# Designing a minibinder against a Cronobacter DUF1456 family protein

The target was a DUF1456 family protein from Cronobacter.

Target sequence: MDNAQLTVNLKLIASALKLTRHDLVEIVREGGMEISSTHADKWLRAKGATKIATGNSADYGAHINRTETIKDDEFRALCIGLKPWLDKLSAEK

Starting binder sequence: MSLKEQEKLVEELVKDLKKMSKKEMMDEVEYLVKTKMSGFSEQLKTIMLSVFKQGFKLVPDDDEKEKIEALDDVEDTMKKVLKRIEKLKNQ

Folding the sequences together gives this model.
């Protein structure tokens, strides 16, 4: 399964469980990986989100991609981390 | 469909998967979710397939004990997912 499809699957999981980017950081950490909340947010952004480079740079006017696809190891960590993360939610209630 | 009915269907799917080798399960799981879990939303089916496939990925082909343990873990994960989604509906 390619990373674009994994990212669609991630969005469906996040939507169903109402996961924030901070929840995703915690879940992936439970699965053995450390990521930033900005990295998790880039997974959730709408496809094609960009901004135009400005200022005095060599790539002035170029589109900057503000999204990321989730990689295989990150998606595995998400799926593995779901159980312990959900266990912690139940314990805190 | 009630949470208990949903959990029962997951238990039945896991029971069927326990009868299969790792290779057979990986070949069949998508078909089984499609046919046996037809009452689940497409979001739930996607979650279930993702959890099952990733949970089974590291099991050695010849290790029946690890296969059973992995299937028990994915069953538990899915029950917890179902419980969380039910709680969110009641907010």
């Amino acid at each position: 399964m390619d990373n674009a499809q994994l990212t669609v699957n991630l969005k469906l999981i996040a939507s169903a469980l109402k996961l924030t980017r901070h929840d995703l950081v915690e879940i992936v950490r439970e699965g053995g990986m450390e990521i930033s909340s900005t990295h998790a947010d880039k997974w959730l952004r709408a496809k094609g989100a960009t901004k135009i480079a400005t200022g005095n740079s060599a790539d002035y006017g170029a589109h900057i991609n503000r999204t990321e696809t989730i990689k295989d190891d990150e998606f595995r960590a998400l799926c593995i981390g779901l159980k312990p993360w959900l266990d912690k939610l139940s314990a805190e209630k | 469909m009630s949470l208990k009915e949903q959990e029962k269907l997951v238990e039945e799917l896991v029971k069927d998967l326990k009868k299969m080798s790792k290779k057979e399960m990986m070949d069949e799981v998508e078909y089984l979710v499609k046919t046996k879990m037809s009452g689940f939303s497409e979001q739930l089916k996607t979650i279930m397939l993702s959890v099952f496939k990733q949970g089974f990925k590291l099991v050695p082909d010849d290790d029946e004990k690890e296969k059973i343990e992995a299937l028990d873990d994915v069953e538990d994960t899915m029950k917890k997912v179902l419980k969380r989604i039910e709680k969110l509906k009641n907010q």

Every structure and effect described here came from computational prediction, and none was measured in an experiment.

## 1. V81Y

The V81Y swap, in helix 4 of the binder, was predicted to destabilize the complex severely. Val81 had only grazed the target's Leu17 and Leu86, and with tyrosine in its place the binder could not be positioned with confidence. Light contact does not guarantee spare room, and the aromatic ring was probably too bulky for this spot. The starting sequence remained the best design so far.

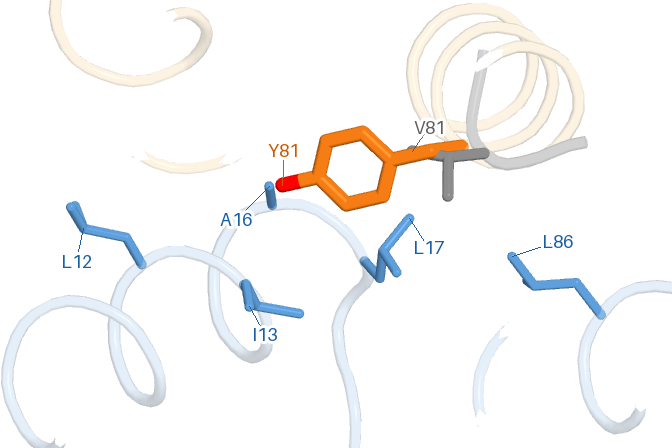
V81Y is shown with the old side chain in gray, the new one in orange, and the target's Leu12, Ile13, Ala16, Leu17 and Leu86 in blue. Here and below, any dashes link polar atoms that lie close in one sampled model; some don't hold up in repeat predictions, and the text doesn't count them.

## 2. Q43E

In helix 3, Q43E was predicted to destabilize the complex. The binder's Gln43 had formed a hydrogen bond with the target's Ser15 and rested against Ala16 next to it. Glutamate kept the Ala16 contact but lost the bond. Although similar to glutamine in shape, it is charged and cannot normally donate a hydrogen bond, so the likely cost was a carboxylate left at the interface without a partner.

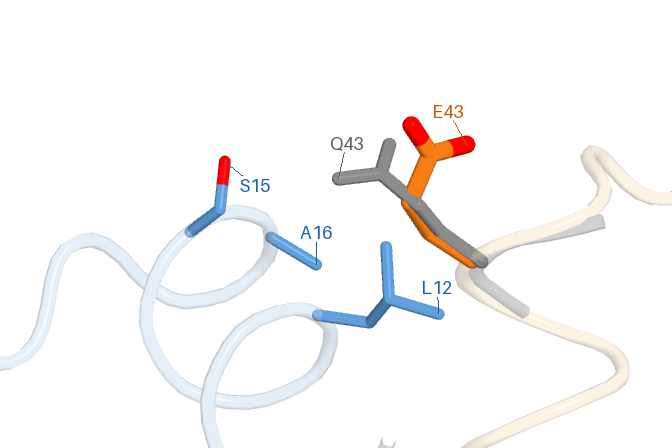
The Q43E swap appears beside the target's Leu12, Ser15 and Ala16.

## 3. I85V

Shortening a helix 4 side chain with I85V left the predicted stability about the same. The binder's Ile85 had nestled against the target's Ala16 and Leu17, which valine, one carbon smaller, only brushed. Elsewhere, the binder's Gln54 gained a backbone hydrogen bond with the target's Arg76. The looser fit appeared tolerable, but the swap brought no advantage and was not kept.

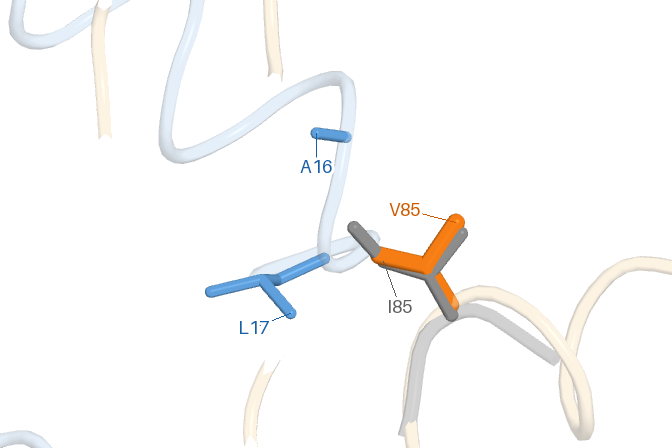
I85V is drawn with the target's Ala16 and Leu17.

## 4. T46R

A large destabilization was predicted for T46R, in helix 3. The binder's Thr46 had lain against the target's Asn9 and Leu12, whereas the mutant gave no reliable bound arrangement. Threonine is compact and neutral, so arginine's length, its positive charge or both may have been hard to accommodate next to the leucine.

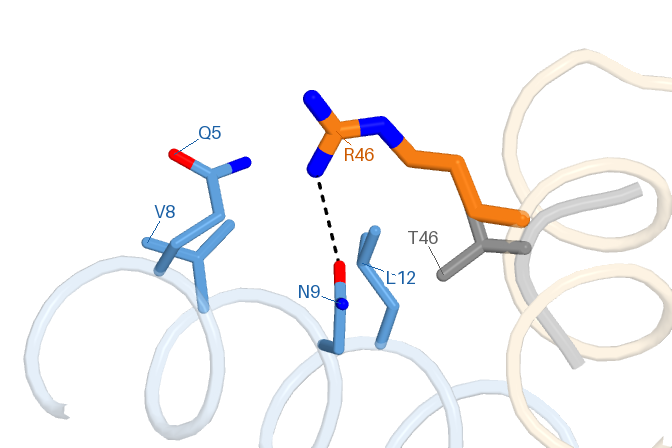
T46R is shown with the target's Gln5, Val8, Asn9 and Leu12.

## 5. V51Y

The helix 3 swap V51Y was predicted to destabilize the complex. Val51 had made only glancing contact with the target's Cys79 and Leu82, while tyrosine pressed against Cys79 and formed a hydrogen bond to its backbone.

Neighboring contacts changed too. The binder's Ser50 gained packing and a hydrogen bond with the target's Asn9, and the binder's Gln54 left the target's Arg76 and Cys79 while picking up Leu6. Making room for the ring may have cost more than the new interactions returned.

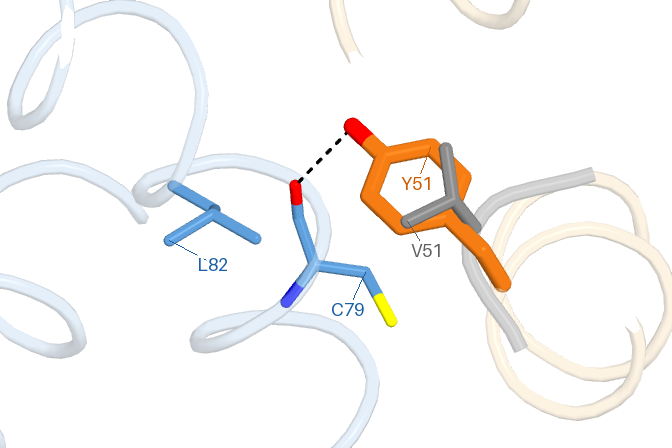
The V51Y swap is seen next to the target's Cys79 and Leu82.

## 6. R84I

With R84I in helix 4, the complex was predicted to be far less stable. The binder's Arg84 had stretched across the target's Leu17, Leu86 and Leu89, despite lying near the like charge of the target's Lys93. Isoleucine might seem a natural partner for leucines, yet the mutant had no dependable placement on the target. Arginine's long hydrocarbon stem can itself serve as a packing surface, and a short, branched side chain probably lacked the reach.

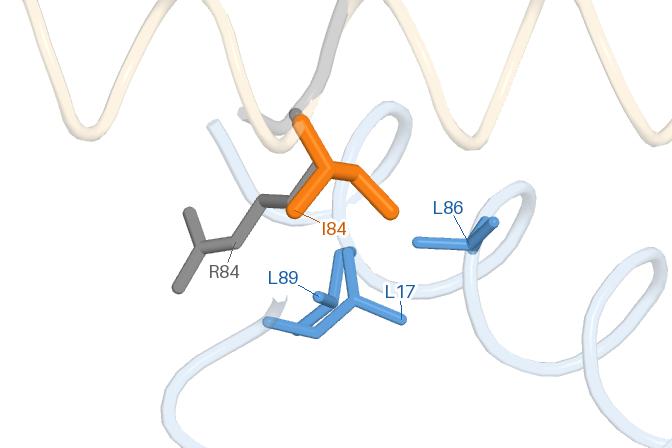
The R84I mutant is laid onto the earlier design's pose, with the target's Leu17, Leu86 and Leu89.

## 7. Q54E

The Q54E swap in helix 3 was predicted neither to stabilize nor to destabilize the complex appreciably. Glutamate preserved glutamine's contacts with the target's Phe75, Arg76 and Cys79, and added a salt bridge to Arg76. The attraction may have been offset by the cost of drawing charged groups away from water. The swap was not carried forward.

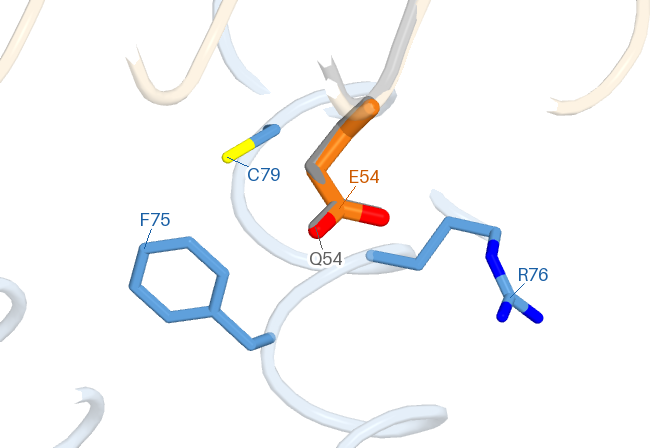
Q54E is shown alongside the target's Phe75, Arg76 and Cys79.

## 8. I47N

Predicted stability fell sharply with I47N, in helix 3. The binder's Ile47 had made a hydrophobic contact with the target's Ile13, and with asparagine there the binding arrangement became uncertain. An amide needs hydrogen-bond partners that an isoleucine side chain cannot supply, which suggested that this site depended on nonpolar packing.

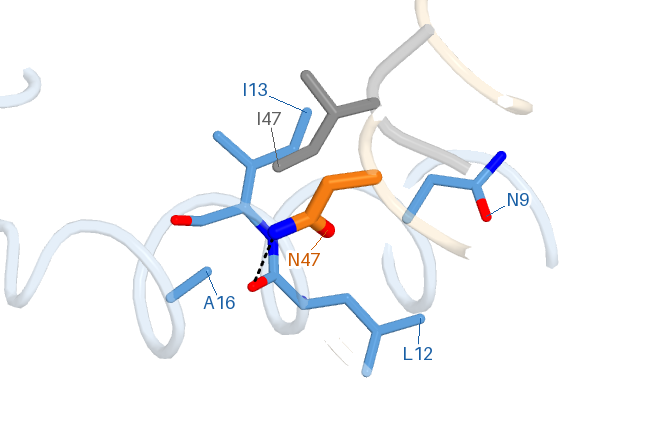
I47N appears with the target's Asn9, Leu12, Ile13 and Ala16.

## 9. T77W

Placing tryptophan in helix 4 through T77W was predicted to destabilize the complex greatly. The binder's Thr77 had sat against the target's Lys83, but no trustworthy bound structure emerged for the mutant. The large indole ring probably did not fit where the small threonine had been. The starting sequence was still the best design so far.

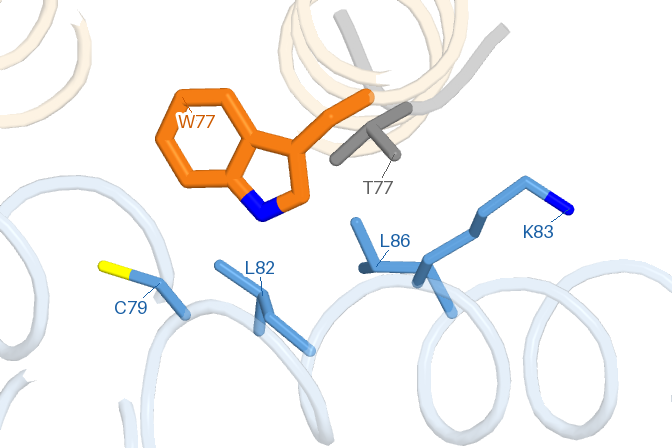
T77W is drawn with the target's Cys79, Leu82, Lys83 and Leu86.

## 10. T46V

The T46V swap in helix 3 was predicted to stabilize the complex. Valine met the same target residues as threonine, Asn9 and Leu12. It has nearly the same shape, with a methyl group in place of the hydroxyl, so it plausibly gave Leu12 a more hydrophobic partner without the bulk or charge of arginine.

Farther away, the binder's Asp73 gained a salt bridge to the target's Lys83, and the binder's Lys87 no longer lay close to the target's Lys93. These changes may also have helped. This mutant became the best design so far, and T46V was carried forward.

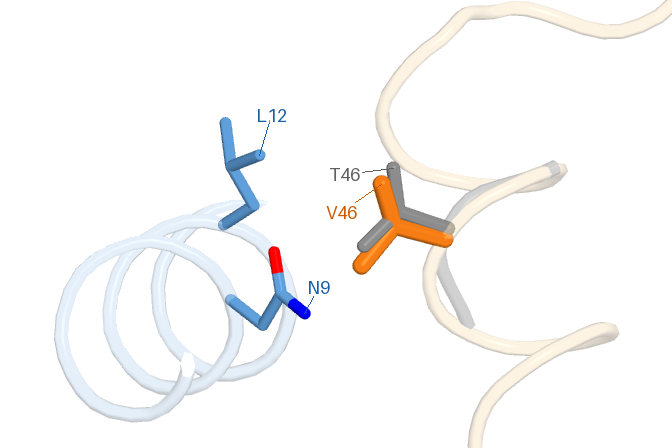
The T46V swap is shown beside the target's Asn9 and Leu12.

## 11. Q54E

Repeated on the design carrying Val46, Q54E left the predicted stability essentially unchanged. Glutamate again kept the contacts with the target's Phe75, Arg76 and Cys79 and formed a salt bridge with Arg76. The binder's Lys87 also returned to the vicinity of the target's like-charged Lys93. The added ion pair brought no net gain in either background, and Gln54 stayed in the binder.

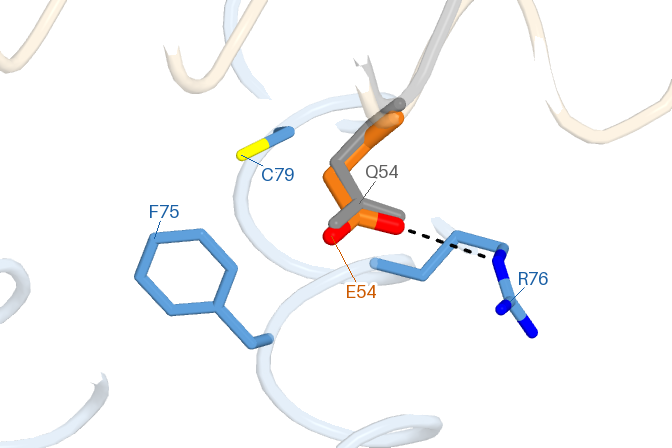
Q54E is pictured with the target's Phe75, Arg76 and Cys79.

## 12. I85V

No real change in stability was predicted when I85V was added to the Val46 design. As before, isoleucine's close contact with the target's Ala16 and Leu17 became a faint one with valine. The extra carbon apparently contributed little, though removing it gained nothing, and the swap was set aside.

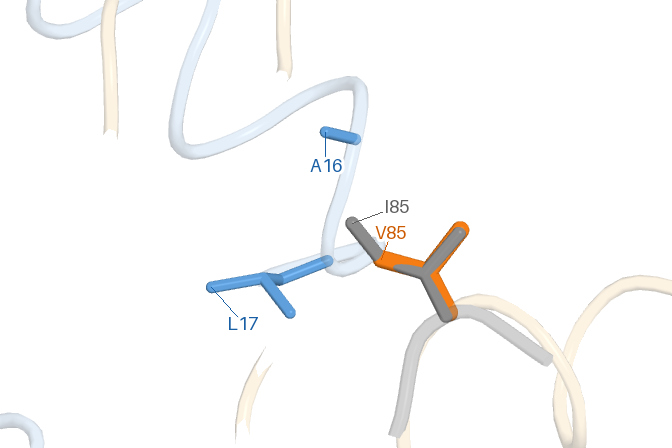
The I85V swap appears next to the target's Ala16 and Leu17.

## 13. S50M

The helix 3 swap S50M was predicted to destabilize the complex strongly. The binder's Ser50 had touched the target's Phe75, and methionine extended that contact to Ile13 and Cys79. However, the binder's Gln54 lost contact with the target's Arg76, and the salt bridge from the binder's Asp73 to the target's Lys83 disappeared.

Methionine suited these nonpolar neighbors chemically, but its length may have wedged the surfaces out of their earlier fit. The best design so far kept its serine.

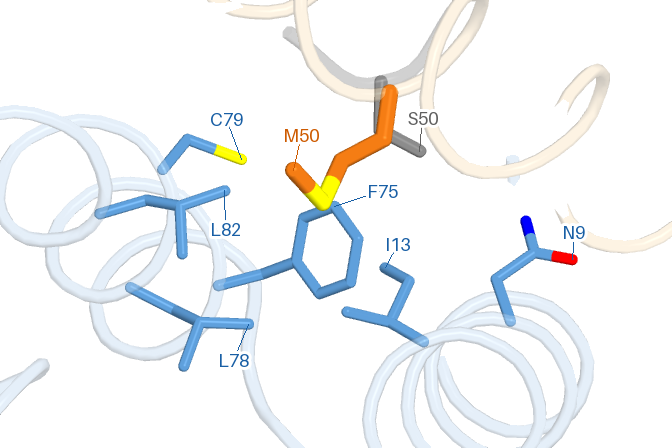
S50M is shown among the target's Asn9, Ile13, Phe75, Leu78, Cys79 and Leu82.

## 14. E42L

With E42L, in helix 3, the complex was predicted to become more stable. The binder's Glu42 had made no consistent contact with the target, whereas leucine settled against the target's Leu12, which the binder's Val46 already touched. Replacing a charged group with a nonpolar one probably extended the hydrophobic cover over Leu12.

A contact between the binder's Leu58 and the target's Arg76 was lost, but the balance was favorable. The mutant, carrying both E42L and T46V, became the best design so far.

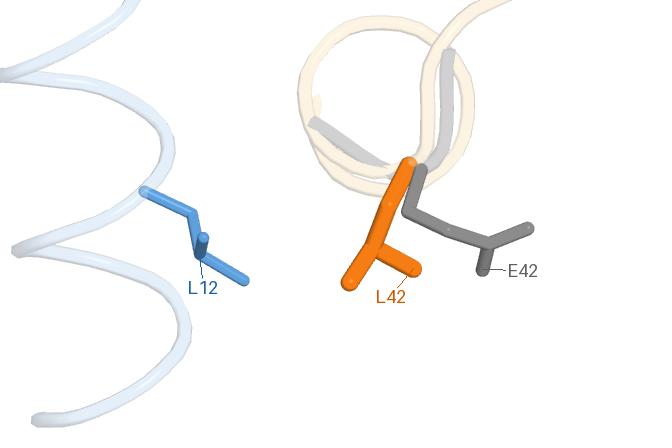
The E42L swap is drawn with the target's Leu12.

## 15. I85V

On the design with Leu42 and Val46, I85V was again predicted to be roughly neutral for stability. Valine only skimmed the target's Ala16 and Leu17, where isoleucine had fitted closely. Agreement across these backgrounds suggested that either branched hydrophobic residue could serve here. Isoleucine was retained.

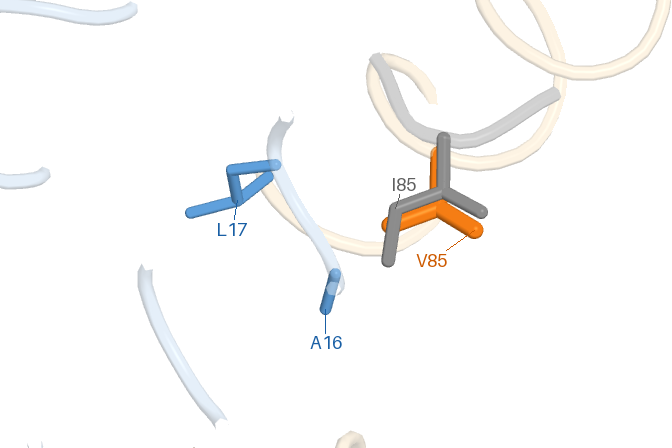
I85V is seen with the target's Ala16 and Leu17.

## 16. Q6M

The Q6M swap, in the binder's helix 1, made little difference to the predicted stability of the complex. Neither glutamine nor methionine made lasting contact with the target, so the more hydrophobic side chain presumably had nothing there to engage. The swap was not kept.

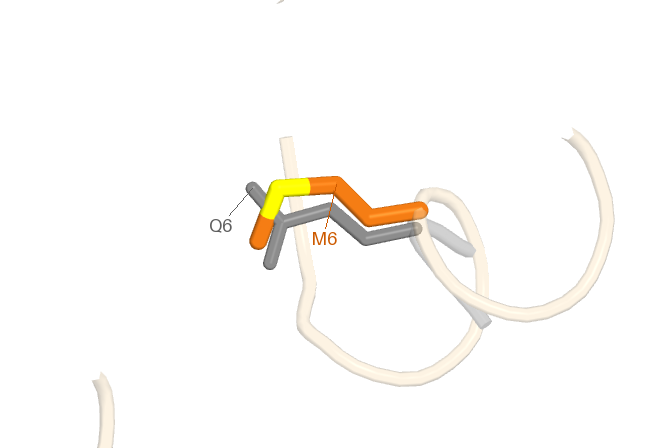
Q6M is shown with no target residue close enough to be drawn.

## 17. Q43M

In helix 3, Q43M was predicted to destabilize the complex by a wide margin. In the best design so far, Gln43 lay against the target's Leu12 and Ala16 and formed a hydrogen bond with its Ser15. Methionine preserved the packing but not the bond. The binder's Leu42 also lost the target's Leu12, and the binder's Asp73 lost its salt bridge to the target's Lys83.

Together with Q43E, this suggested that a hydrogen bond from position 43 helped hold the binder in place.

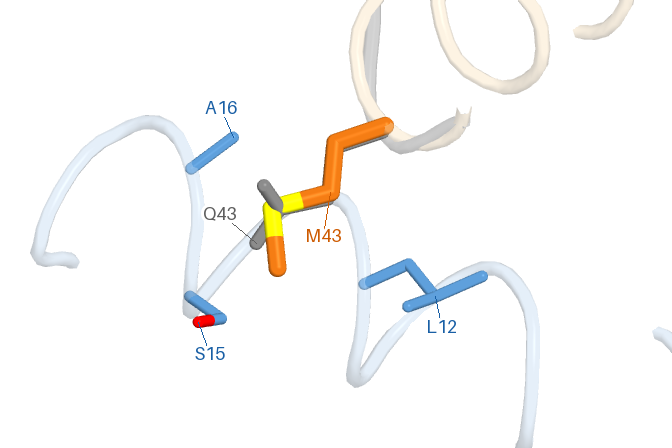
Q43M appears beside the target's Leu12, Ser15 and Ala16.

## 18. L88Q

A steep loss of stability was predicted for L88Q, in helix 4. The binder's Leu88 had leaned on the target's Leu17 and Lys18. Glutamine kept the Lys18 contact but traded packing against Leu17 for a hydrogen bond to its backbone.

The binder's Arg84 also bonded to that backbone and shifted from the target's Leu89 to its Trp85, while the binder's Asp73 lost its salt bridge to the target's Lys83. The new polar interactions apparently could not repay the lost hydrophobic contact and the rearrangement, and leucine stayed.

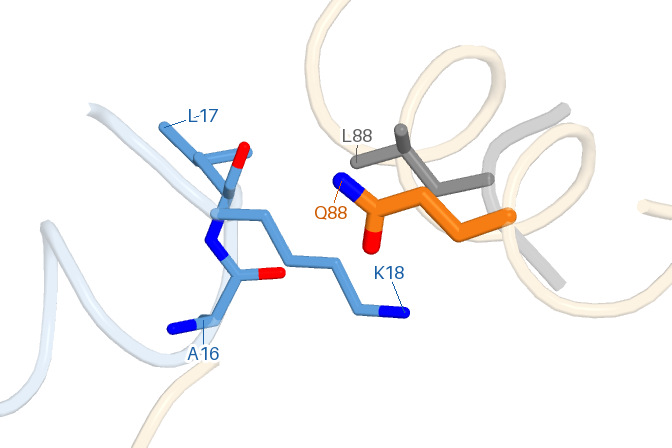
The L88Q swap is shown with the target's Ala16, Leu17 and Lys18.

## 19. Q43S

The Q43S swap was predicted to leave the complex about as stable as before. Serine gave up glutamine's interactions with the target's Ser15 and Ala16, but stayed against Leu12 and formed a hydrogen bond to its backbone. Unlike glutamate and methionine, it thus replaced the bond it lost. Binder position 43 seemed to need a neutral hydrogen-bonding group more than a particular length or partner. With no gain, the swap was not adopted.

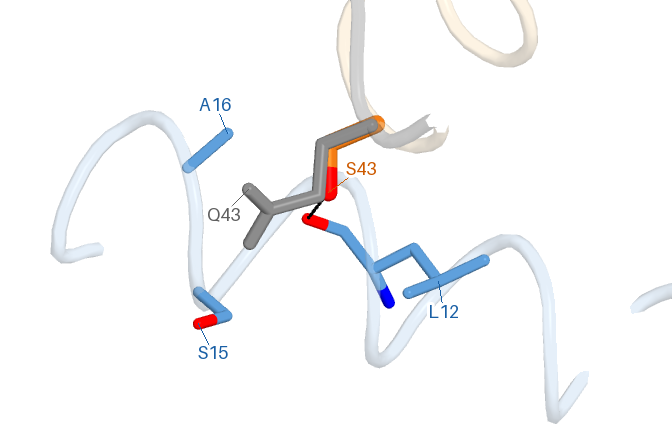
Q43S is drawn next to the target's Leu12, Ser15 and Ala16.

## The final design and what the target wanted

The best design overall carried E42L and T46V. It was predicted to form a far more stable complex than the starting binder, with a confidently modelled interface.

Final binder sequence: MSLKEQEKLVEELVKDLKKMSKKEMMDEVEYLVKTKMSGFSLQLKVIMLSVFKQGFKLVPDDDEKEKIEALDDVEDTMKKVLKRIEKLKNQ

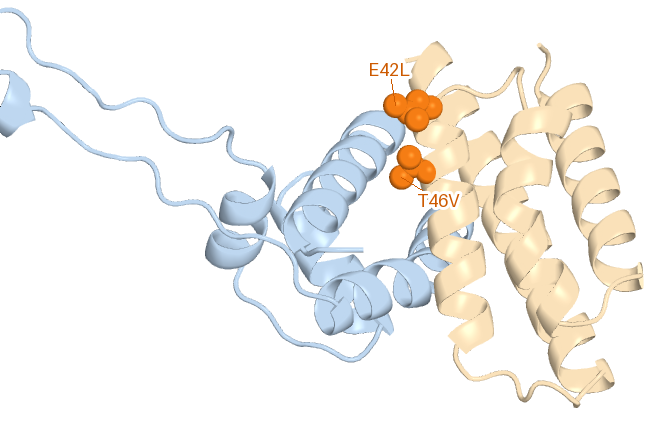
The whole final complex is shown with the target in pale blue, the binder in pale orange, and the side chains changed by E42L and T46V as orange spheres.

The predictions favored a binder that met the target's hydrophobic residues with closely fitting side chains from helices 3 and 4. On helix 3, Leu42 and a compact Val46 covered the target's Leu12, and a nonpolar Ile47 met the target's Ile13. Binder position 43 did best with a neutral hydrogen-bonding residue, either glutamine or serine. Position 50 favored the small serine over methionine, while position 54 accepted glutamine or glutamate.

On helix 4, the predictions favored the long Arg84 across the target's Leu17, Leu86 and Leu89, with isoleucine or valine at binder position 85 and leucine at 88. The binder's Asp73 and Asp76 paired with the target's Lys83, and the binder's Lys80 with the target's Asp87, although no swap tested these salt bridges directly.

The changes to avoid were bulky replacements at binder positions 46, 50, 51, 77 and 81, polar amides at 47 and 88, a short branched residue at 84, and the loss of hydrogen bonding at 43. Extra contacts alone did not ensure a gain. The predicted improvements came from modest hydrophobic additions around the target's Leu12 that left the rest of the interface largely intact.